Designing a Minibinder for an STAS Domain-Containing Protein from Clostridium

The target is an STAS domain-containing protein from Clostridium, and the sequence used here may be only one domain of it.

Target sequence: MFLKDGNYNEFGIEVSFNEFELYLNEISEETITLDIHGIVQTQVTFEQFCWYINEYKHSNKRTLVLEDLTESICSVFIDMKDIKHIIKGVHFYEDSYILILKHNIMYRLIVEY
Starting binder, 64 residues: PPRLRRGFRIIIDSDDDDDEDVVFSLRQIRNSPIRERIDEDGDTVYYFTYEHNGREKTAYIEVR

Structure prediction before any mutation:
Amino acid sequence: MFLKDGNYNEFGIEVSFNEFELYLNEISEETITLDIHGIVQTQVTFEQFCWYINEYKHSNKRTLVLEDLTESICSVFIDMKDIKHIIKGVHFYEDSYILILKHNIMYRLIVEY
Amino acid sequence: PPRLRRGFRIIIDSDDDDDEDVVFSLRQIRNSPIRERIDEDGDTVYYFTYEHNGREKTAYIEVR
Repeated sequence: MFLKDGNYNEFGIEVSFNEFELYLNEISEETITLDIHGIVQTQVTFEQFCWYINEYKHSNKRTLVLEDLTESICSVFIDMKDIKHIIKGVHFYEDSYILILKHNIMYRLIVEY
Repeated sequence: PPRLRRGFRIIIDSDDDDDEDVVFSLRQIRNSPIRERIDEDGDTVYYFTYEHNGREKTAYIEVR
């Protein structure tokens, strides 16, 4: 799936990282599917969702980590400077959040109820 | 050990340029002994050591 430059209206409403953080806390320990769209398309499922941040005391680098509290074999690392937009999904993307990254990469977080 | 379920921070306290390549996951932390100490303000600080480029370094865990 290709991302359209500068037109995210069909996905939803742009939100701040602070609002996204509240969402990450809300969905913690739920079952979460992460859809990854870039050069390839793939999915990762976290059966008991966990998130945290690696911070570097002497630089501006911060890495968002998405991971499973169970003994998962998968962790997703996102350099936070690569996140250009955070979209709260509407309509067809309801119940999800979409991260628009550099290099036409898109992540979609979906709660599985 | 502290409860590491959501929103915590791993603080990498190194001023070496090479350490920006270091990223920790919970799997790596769970294989390391997490230690605790009391800081100047009386707060409990959780930390672990790791080796990078032949040097022993310290990372901190901040629970929020």

All the structures here, and every verdict on binding, come out of a computer model; nothing was measured in a laboratory.

Problem: The first parent sequence is the starting binder. Its Phe24, in a loop, uses its backbone to hydrogen-bond target Asn54. Leu26, at the start of the helix, rests on target Tyr52 and Glu67 and makes backbone hydrogen bonds to both. What happens with Phe24Ser and Leu26Trp together?

Solution: The pair is predicted to impair binding severely, so the parent sequence stays. The model finds no placement it trusts, so no new contacts can be read. Serine gives up phenylalanine's greasy bulk while tryptophan adds a good deal, and either change may be at fault.

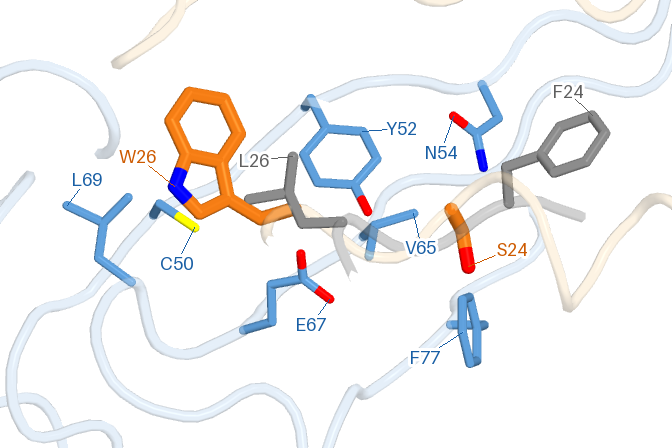
Leu26Trp and Phe24Ser, with the old side chains in gray, the new ones in orange and target residues including Tyr52, Asn54 and Glu67 in blue. Throughout, dashed lines are the polar contacts of just the one model drawn; the text goes by what most predictions agree on, which may be fewer bonds.

Problem: Ile12 and Asp13 sit on the binder's first strand. Ile12 pairs by backbone with target Glu55 and Lys57 and lies against Tyr56; Asp13 forms a salt bridge with Lys57 and a hydrogen bond to His58. Ser25, in a loop, touches target Phe77. Can Ile12Leu, Asp13Leu and Ser25Trp replace them?

Solution: This candidate is computed to be highly unfavorable and is dropped. Again the model cannot settle the binder on the target. A likely contributor is Asp13Leu, since leucine has no charge to offer Lys57, but the three edits are not separated.

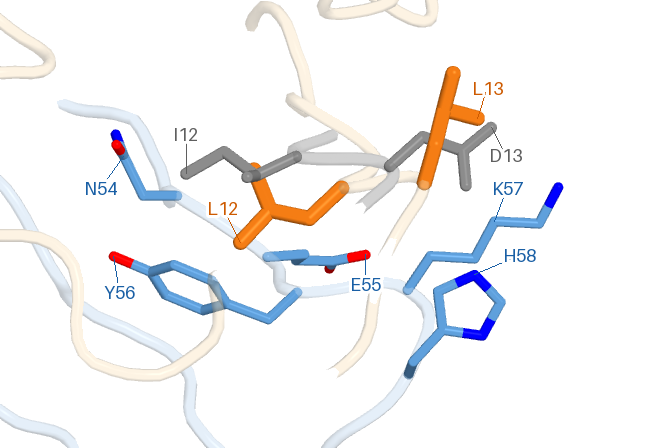
Ile12Leu and Asp13Leu, laid onto the earlier design's pose, near target Glu55, Tyr56, Lys57 and His58.

Problem: Arg6, in a loop, reaches the backbone of target Asn25 with its side chain and lies against Ser28. Arg64, at the tail, only grazes Glu55. How does the binder fare with Arg6Ser, Ser25Thr and Arg64Gln?

Solution: The candidate is predicted to improve binding by a wide margin, and all three edits enter the parent sequence. Ser6 now hydrogen-bonds target Ser28 and the backbone of Trp51, and sits against Trp51. Thr25 keeps the contact with Phe77, and Gln64 lies loosely near Glu21 and Asn25. Elsewhere, Val23 gains Asn54 and Leu26 gains Cys50. A small polar side chain probably suits position 6, though the edits arrived together.

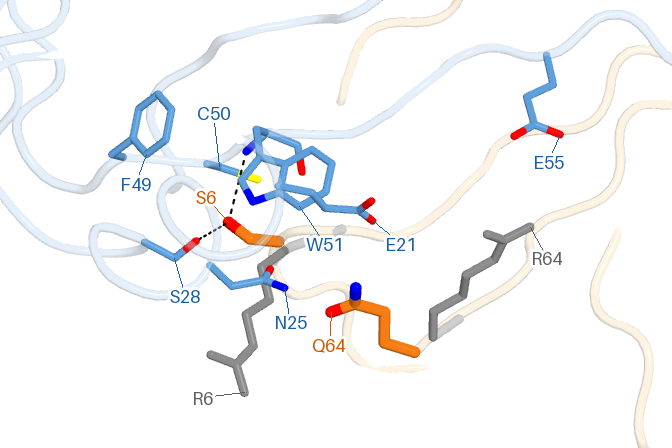
Arg6Ser and Arg64Gln near target Glu21, Asn25, Ser28, Trp51 and Glu55.

Problem: Val10 would be one carbon shorter than Ile10, which lies on the first strand against target Tyr52 and Asn54. Glu20, in a loop, hydrogen-bonds Ser59, and its backbone bonds Lys61. Val22 in the same loop bonds Tyr56 through its backbone. What do Ile10Val, Glu20Asp and Val22Ile do?

Solution: Together they are computed to be favorable, and all three are carried forward. Val10 keeps its backbone pairing with target Ile53 and Glu55 but leaves Tyr52. Asp20 gives up Ser59, keeps the backbone bond and rests on Tyr56 and Lys61. Ile22 keeps its bond. These modest shifts do not clearly explain the gain.

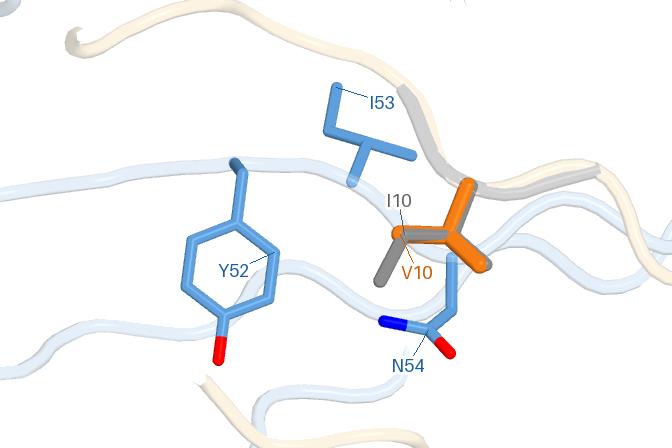
Ile10Val near target Tyr52, Ile53 and Asn54.

Problem: Does the parent sequence accept Ile12Asp on the strand, Asp19Val in a loop that only skims target Tyr56, and Thr25Met beside Phe77?

Solution: No: the set is predicted to impair binding strongly and is not kept. Asp12 retains its backbone pairing and its contact with Tyr56, yet the whole pose shifts. Met25 trades Phe77 for Asn54, and Asp20 loses its backbone bond to Lys61. One plausible cost is an acid at position 12, where a greasy side chain had met an aromatic ring.

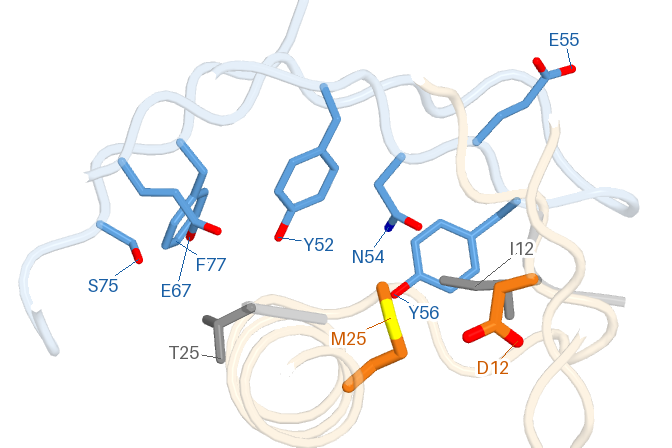
Ile12Asp and Thr25Met near target Asn54, Glu55, Tyr56 and Phe77.

Problem: Gly7 is a loop residue whose backbone pairs with target Trp51. Phe24 now bonds both Tyr52 and Asn54 through its backbone. What follows from Gly7Val, Ile12Arg and Phe24Met?

Solution: A severe loss is predicted, and the parent sequence stands. The model offers no reliable pose, so the contacts cannot say which edit matters most. Valine's added bulk at a glycine that runs close to the target is one possible cause.

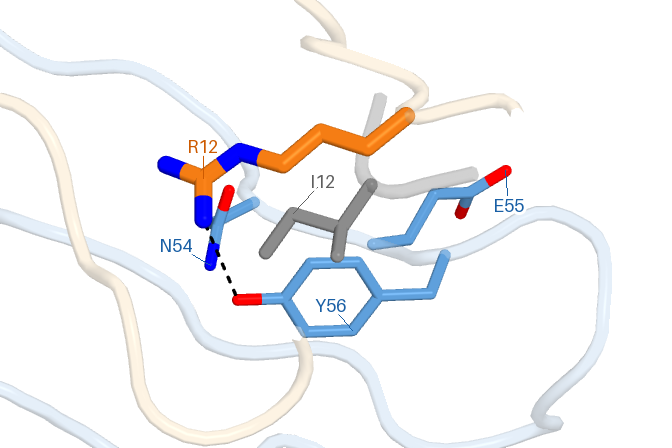
Ile12Arg near target Asn54, Glu55 and Tyr56.

Problem: Three positions can be returned to their original residues while the other accepted edits stay. What do Ser6Arg, Val10Ile and Ile22Val do now?

Solution: The reversal is computed to be strongly unfavorable and is rejected. Arg6 loses both hydrogen bonds that Ser6 made and only brushes Asn25, Ser28 and Trp51. Gly7 drops its pairing with Trp51, and Leu26 loses Cys50 and Glu67. Ile10 regains Tyr52, and Val22 keeps its backbone bond, so neither shows an obvious fault. Arginine's size is probably a poor match at position 6.

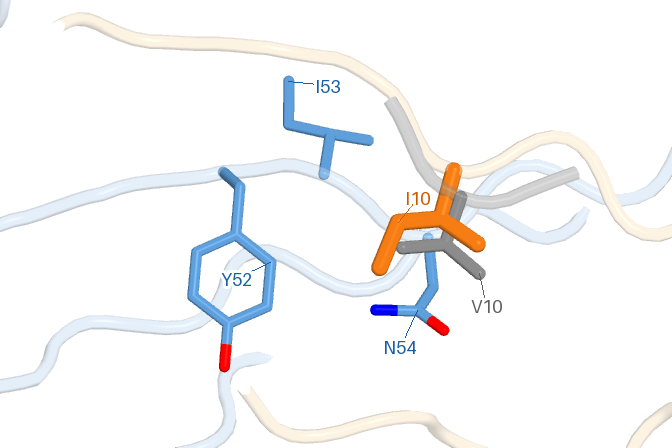
Val10Ile near target Tyr52, Ile53 and Asn54.

Problem: Asp21 hovers near target Lys61, Val23 nestles against Thr63 and Phe77, and Arg37, on the second strand, is away from the target. How do Asp21Met, Val23Leu and Arg37Tyr score as a group?

Solution: Predicted binding is essentially unchanged, so the edits are not adopted. Leu23 keeps both of valine's contacts and adds Asn54, while Met21 drifts towards Tyr56. Leu26, however, loses touch with Cys50 and Glu67. These gains and losses may offset each other.

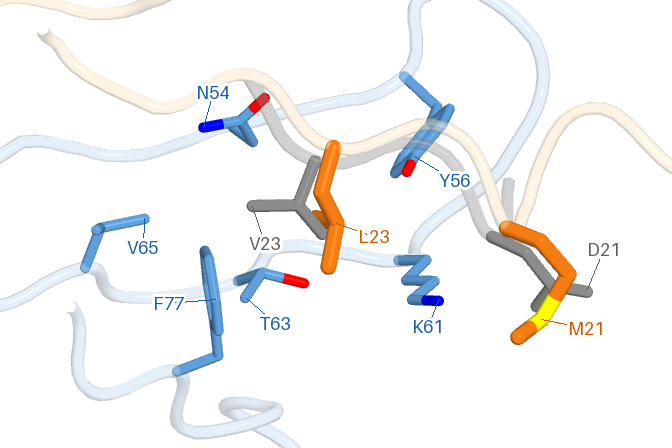
Val23Leu and Asp21Met near target Asn54, Tyr56, Lys61, Thr63 and Phe77.

Problem: Phe8 rests on target Tyr52 and pairs by backbone with Ile53. Next to it, Arg9 forms salt bridges with Glu21 and Glu55. Can Phe8Tyr and Arg9Pro stand in?

Solution: This candidate is predicted to impair binding greatly, and neither edit is kept. No dependable pose emerges. Proline carries no positive charge for the two glutamates, which probably hurts, but the effect of Phe8Tyr cannot be separated from it.

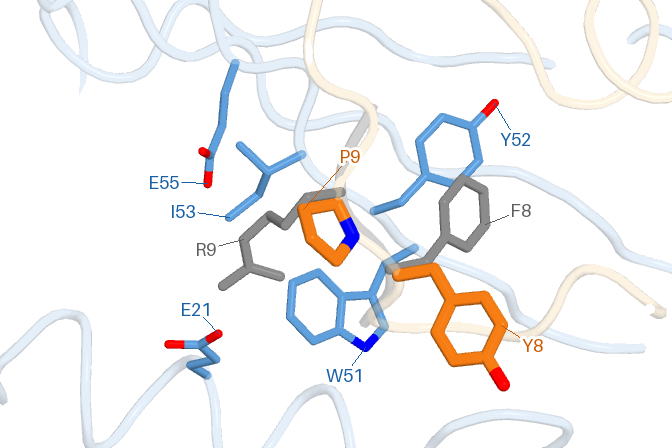
Arg9Pro and Phe8Tyr near target Glu21, Tyr52, Ile53 and Glu55.

Problem: Leu26 now touches target Cys50, Tyr52, Glu67 and Leu69. What is the effect of Leu26Lys alongside Ser6His and Val10Tyr?

Solution: The combination is computed to be very unfavorable and is set aside. Lys26 keeps Tyr52 and Leu69 but loses Cys50 and every contact with Glu67, including the backbone bond. His6 still bonds Ser28 but not the backbone of Trp51, and Tyr10 swaps Asn54 for Tyr52. A charged side chain in leucine's greasy spot is a likely part of the problem.

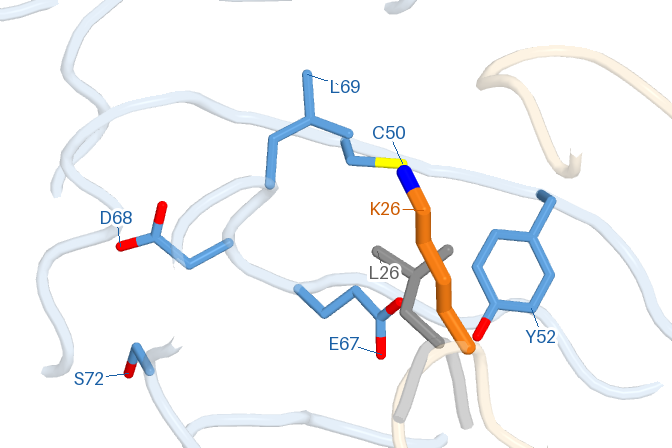
Leu26Lys near target Cys50, Tyr52, Glu67 and Leu69.

Problem: Is a greasy side chain enough at position 8, or does the ring matter? The candidate carries Phe8Leu with Asp21Lys.

Solution: It is predicted to bind far less well, and the parent sequence remains. Leu8 keeps both the contact with target Tyr52 and the backbone pairing with Ile53, so the contact list alone does not explain the drop. Losing the aromatic ring beside Tyr52 may matter, but Lys21, now a positive charge near Lys61, is not ruled out.

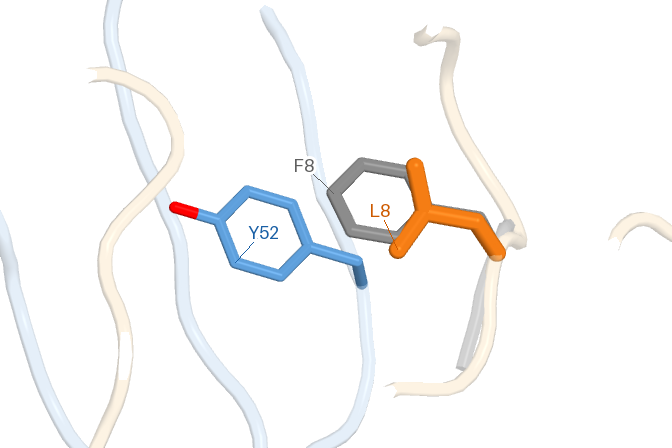
Phe8Leu near target Tyr52.

Problem: Ser14, in a loop, lies loosely by target His58. Do Ser14Asp, Asp19Glu and Val23Tyr strengthen this side?

Solution: They are computed to be unfavorable, plainly though not drastically, and are discarded. Asp14 gains hydrogen bonds to Ser59 and to the backbone of Lys57, His58 and Ser59. Meanwhile Tyr23 loses Thr63, Asp13 loses its salt bridge with Lys57, and Leu26 loses Cys50. The new bonds apparently do not repay what is lost.

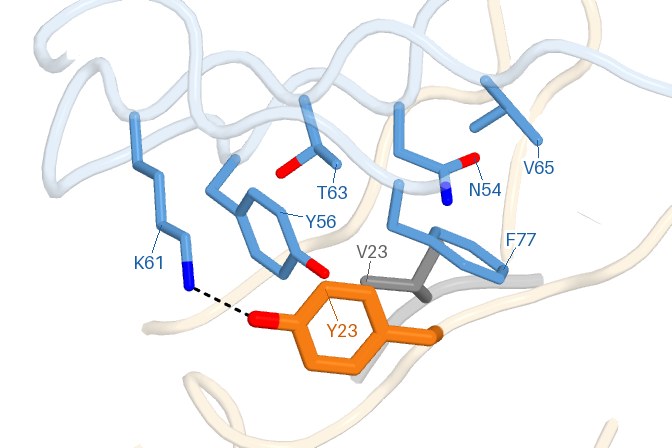
Val23Tyr near target Asn54, Tyr56, Thr63 and Phe77.

Problem: What if the loop turns greasier, with Ser6Leu and Phe8Leu, while Arg27Tyr changes a helix residue near target Ser72 and Ile73?

Solution: Binding is predicted to suffer badly, and nothing is carried forward. The model has no trustworthy pose. Leucine's side chain cannot form the hydrogen bonds that Ser6 makes to Ser28 and Trp51, a probable handicap within this mixed set.

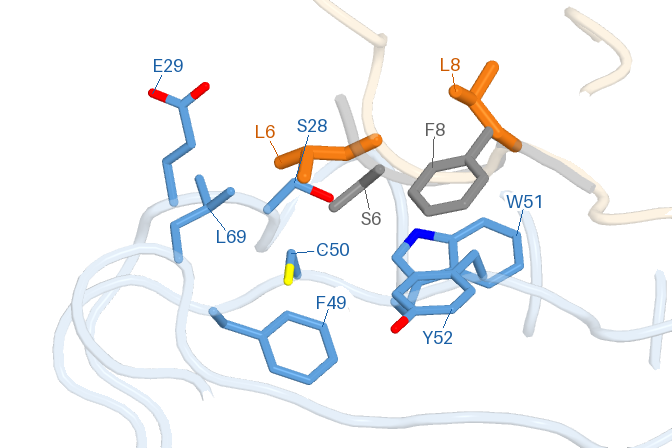
Ser6Leu and Phe8Leu near target Ser28, Trp51 and Tyr52.

Problem: Could a large aromatic replace the charge at position 9? Arg9Trp is tried with Thr25His.

Solution: The pair is computed to be strongly unfavorable, leaving the parent sequence in place. Once more the binder has no settled position. Tryptophan cannot form salt bridges with target Glu21 and Glu55, which probably counts against it, although Thr25His may contribute.

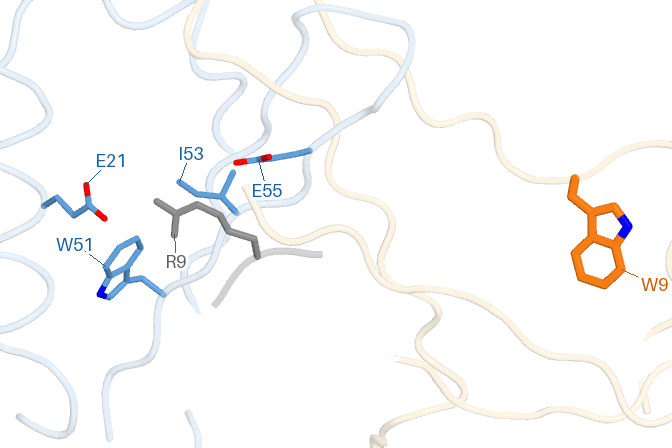
Arg9Trp, laid onto the earlier design's pose, near target Glu21, Ile53 and Glu55.

Problem: Arg30, on the helix, hydrogen-bonds the backbone of target Leu69 with its side chain. What do Gly7Ile, Leu26Met and Arg30Leu change?

Solution: They are predicted to impair binding heavily, and all are dropped. Ile7 loses the backbone pairing with Trp51, and Ser6 loses its bonds to Ser28 and Trp51. Met26 keeps its backbone bonds but not Cys50 or Leu69, and Leu30 touches nothing. Bulk at position 7 seems to disturb the loop, even though Arg5 gains a salt bridge with Glu29.

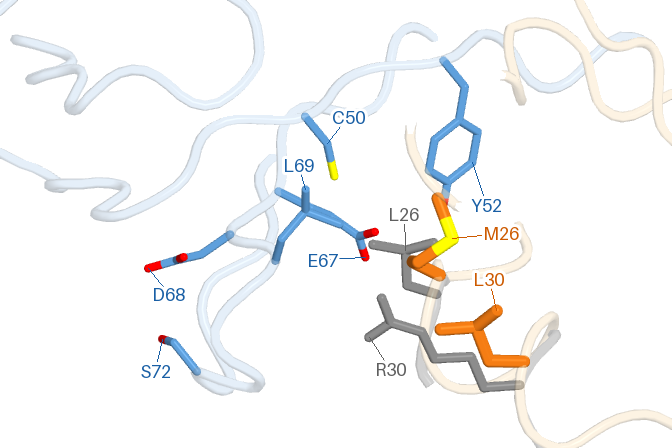
Leu26Met and Arg30Leu near target Cys50, Tyr52, Glu67 and Leu69.

Problem: Does Gly7Tyr fare differently, in the company of Asp20Lys and Leu26Lys?

Solution: The set is computed to be highly unfavorable and goes no further. Tyr7 does keep the pairing with target Trp51 and also touches Asn25. Lys20 keeps only its backbone bond to Lys61, and Lys26 again loses Glu67. Placing a positive charge beside Lys61 is one likely penalty among several changes.

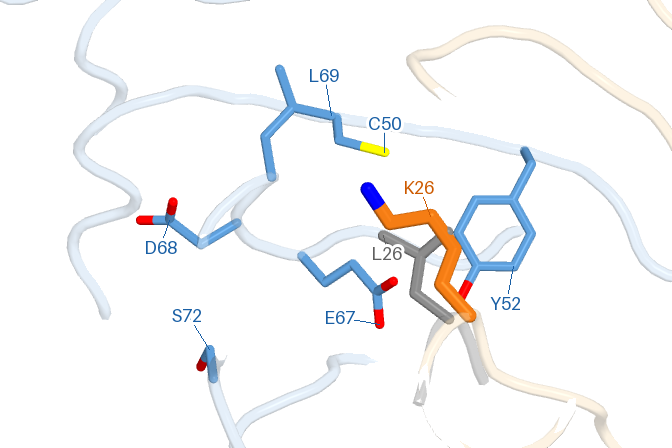
Leu26Lys near target Cys50, Tyr52, Glu67 and Leu69.

Problem: Asp15 and Asp19 sit in loops at the edge of the interface, near target His58 and Tyr56. What do Asp15Pro and Asp19Leu do?

Solution: They make almost no difference to predicted binding, and the parent sequence is retained. Pro15 settles against His58, and Asp20 gains a hydrogen bond to Ser59. Against that, Arg9 loses its salt bridge with Glu55 and Asp13 loses the one with Lys57. The contacts do not show why the balance comes out level.

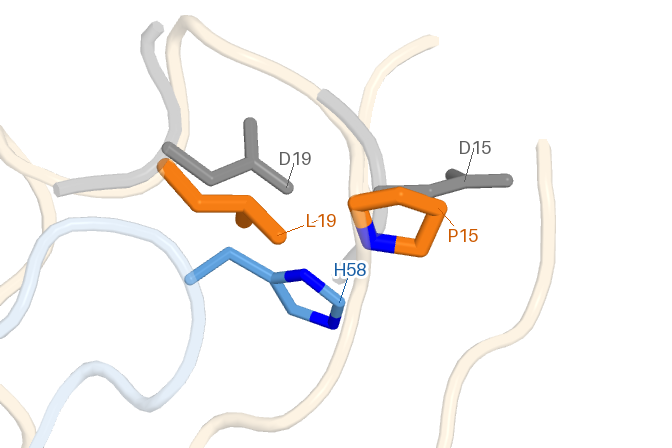
Asp15Pro and Asp19Leu near target His58.

Problem: Can residues that never meet the target matter? Arg3Asp changes the binder's leading loop, and Arg37Tyr returns on the second strand.

Solution: The pair is predicted to improve binding, and both edits join the parent sequence. Neither new side chain reaches the target. Elsewhere, Arg5 gains a salt bridge with Glu29 and Asp19 a backbone bond to Tyr56, while Phe24 loses its bond to Tyr52. Arg37Tyr sat in an earlier candidate that scored level, so Arg3Asp may matter more, but it is never tested alone.

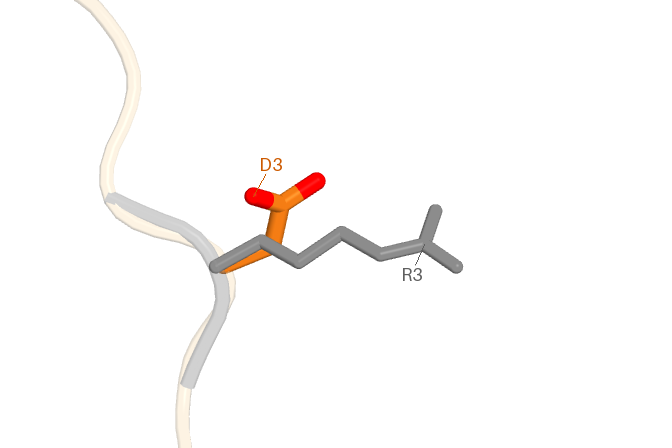
Arg3Asp, with no target residue close enough to be drawn.

Problem: Are near relatives acceptable at two contact positions? Arg5Lys keeps the positive charge, and Leu26Phe keeps a greasy side chain.

Solution: The candidate is computed to be strongly unfavorable, and the parent sequence is unchanged. Lys5 loses the salt bridge with target Glu29. Phe26 keeps Tyr52 and both backbone bonds but trades its contacts with Cys50 and the side of Glu67 for Leu69. The bulkier ring probably fits less well than leucine.

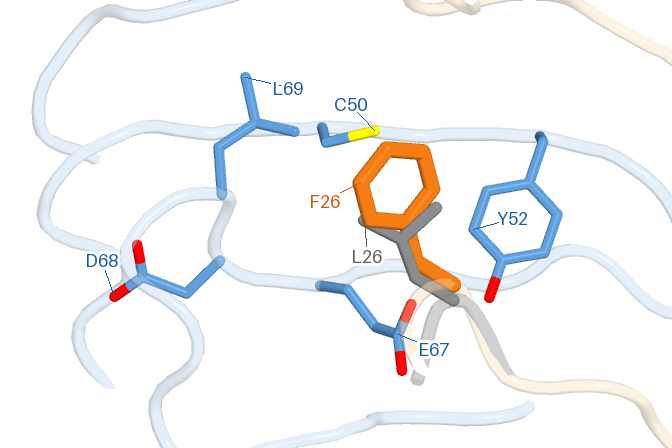
Leu26Phe near target Cys50, Tyr52, Glu67 and Leu69.

The best design overall is therefore the parent sequence that gained Arg3Asp and Arg37Tyr. It is predicted to bind far better than the start, and it also carries Arg6Ser, Ile10Val, Glu20Asp, Val22Ile, Ser25Thr and Arg64Gln.

Final binder: PPDLRSGFRVIIDSDDDDDDDIVFTLRQIRNSPIREYIDEDGDTVYYFTYEHNGREKTAYIEVQ

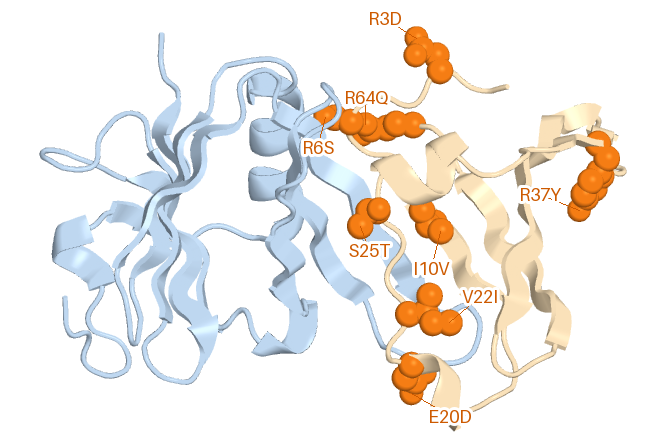
The whole final complex, with the target in pale blue, the binder in pale orange and the side chains that differ from the start as orange spheres.

What does this target want from a binder? The predictions favor a first strand that pairs by backbone with target residues 53 to 57, carrying Arg9 for Glu21, a greasy Ile12 against Tyr56 and Asp13 for Lys57. In the loop before it, they favor small, polar Ser6, compact Gly7 and aromatic Phe8; every replacement tried at these three came in a losing set. Leu26 looks just as demanding, since tryptophan, lysine, methionine and phenylalanine all appear in candidates that fall far behind.

Val23 suits the patch around Thr63 and Phe77, where leucine is tolerated and tyrosine appears in a weaker set. Near Lys61, it seems wise to avoid lysine at positions 20 and 21. Bulky residues at 7 and 25 are also best avoided, as is a charge at 12 or 26. Most of these edits were tested in groups, so each lesson is a lean rather than a proof. New contacts alone are a poor guide: Asp14 gained several in a candidate that still lost ground.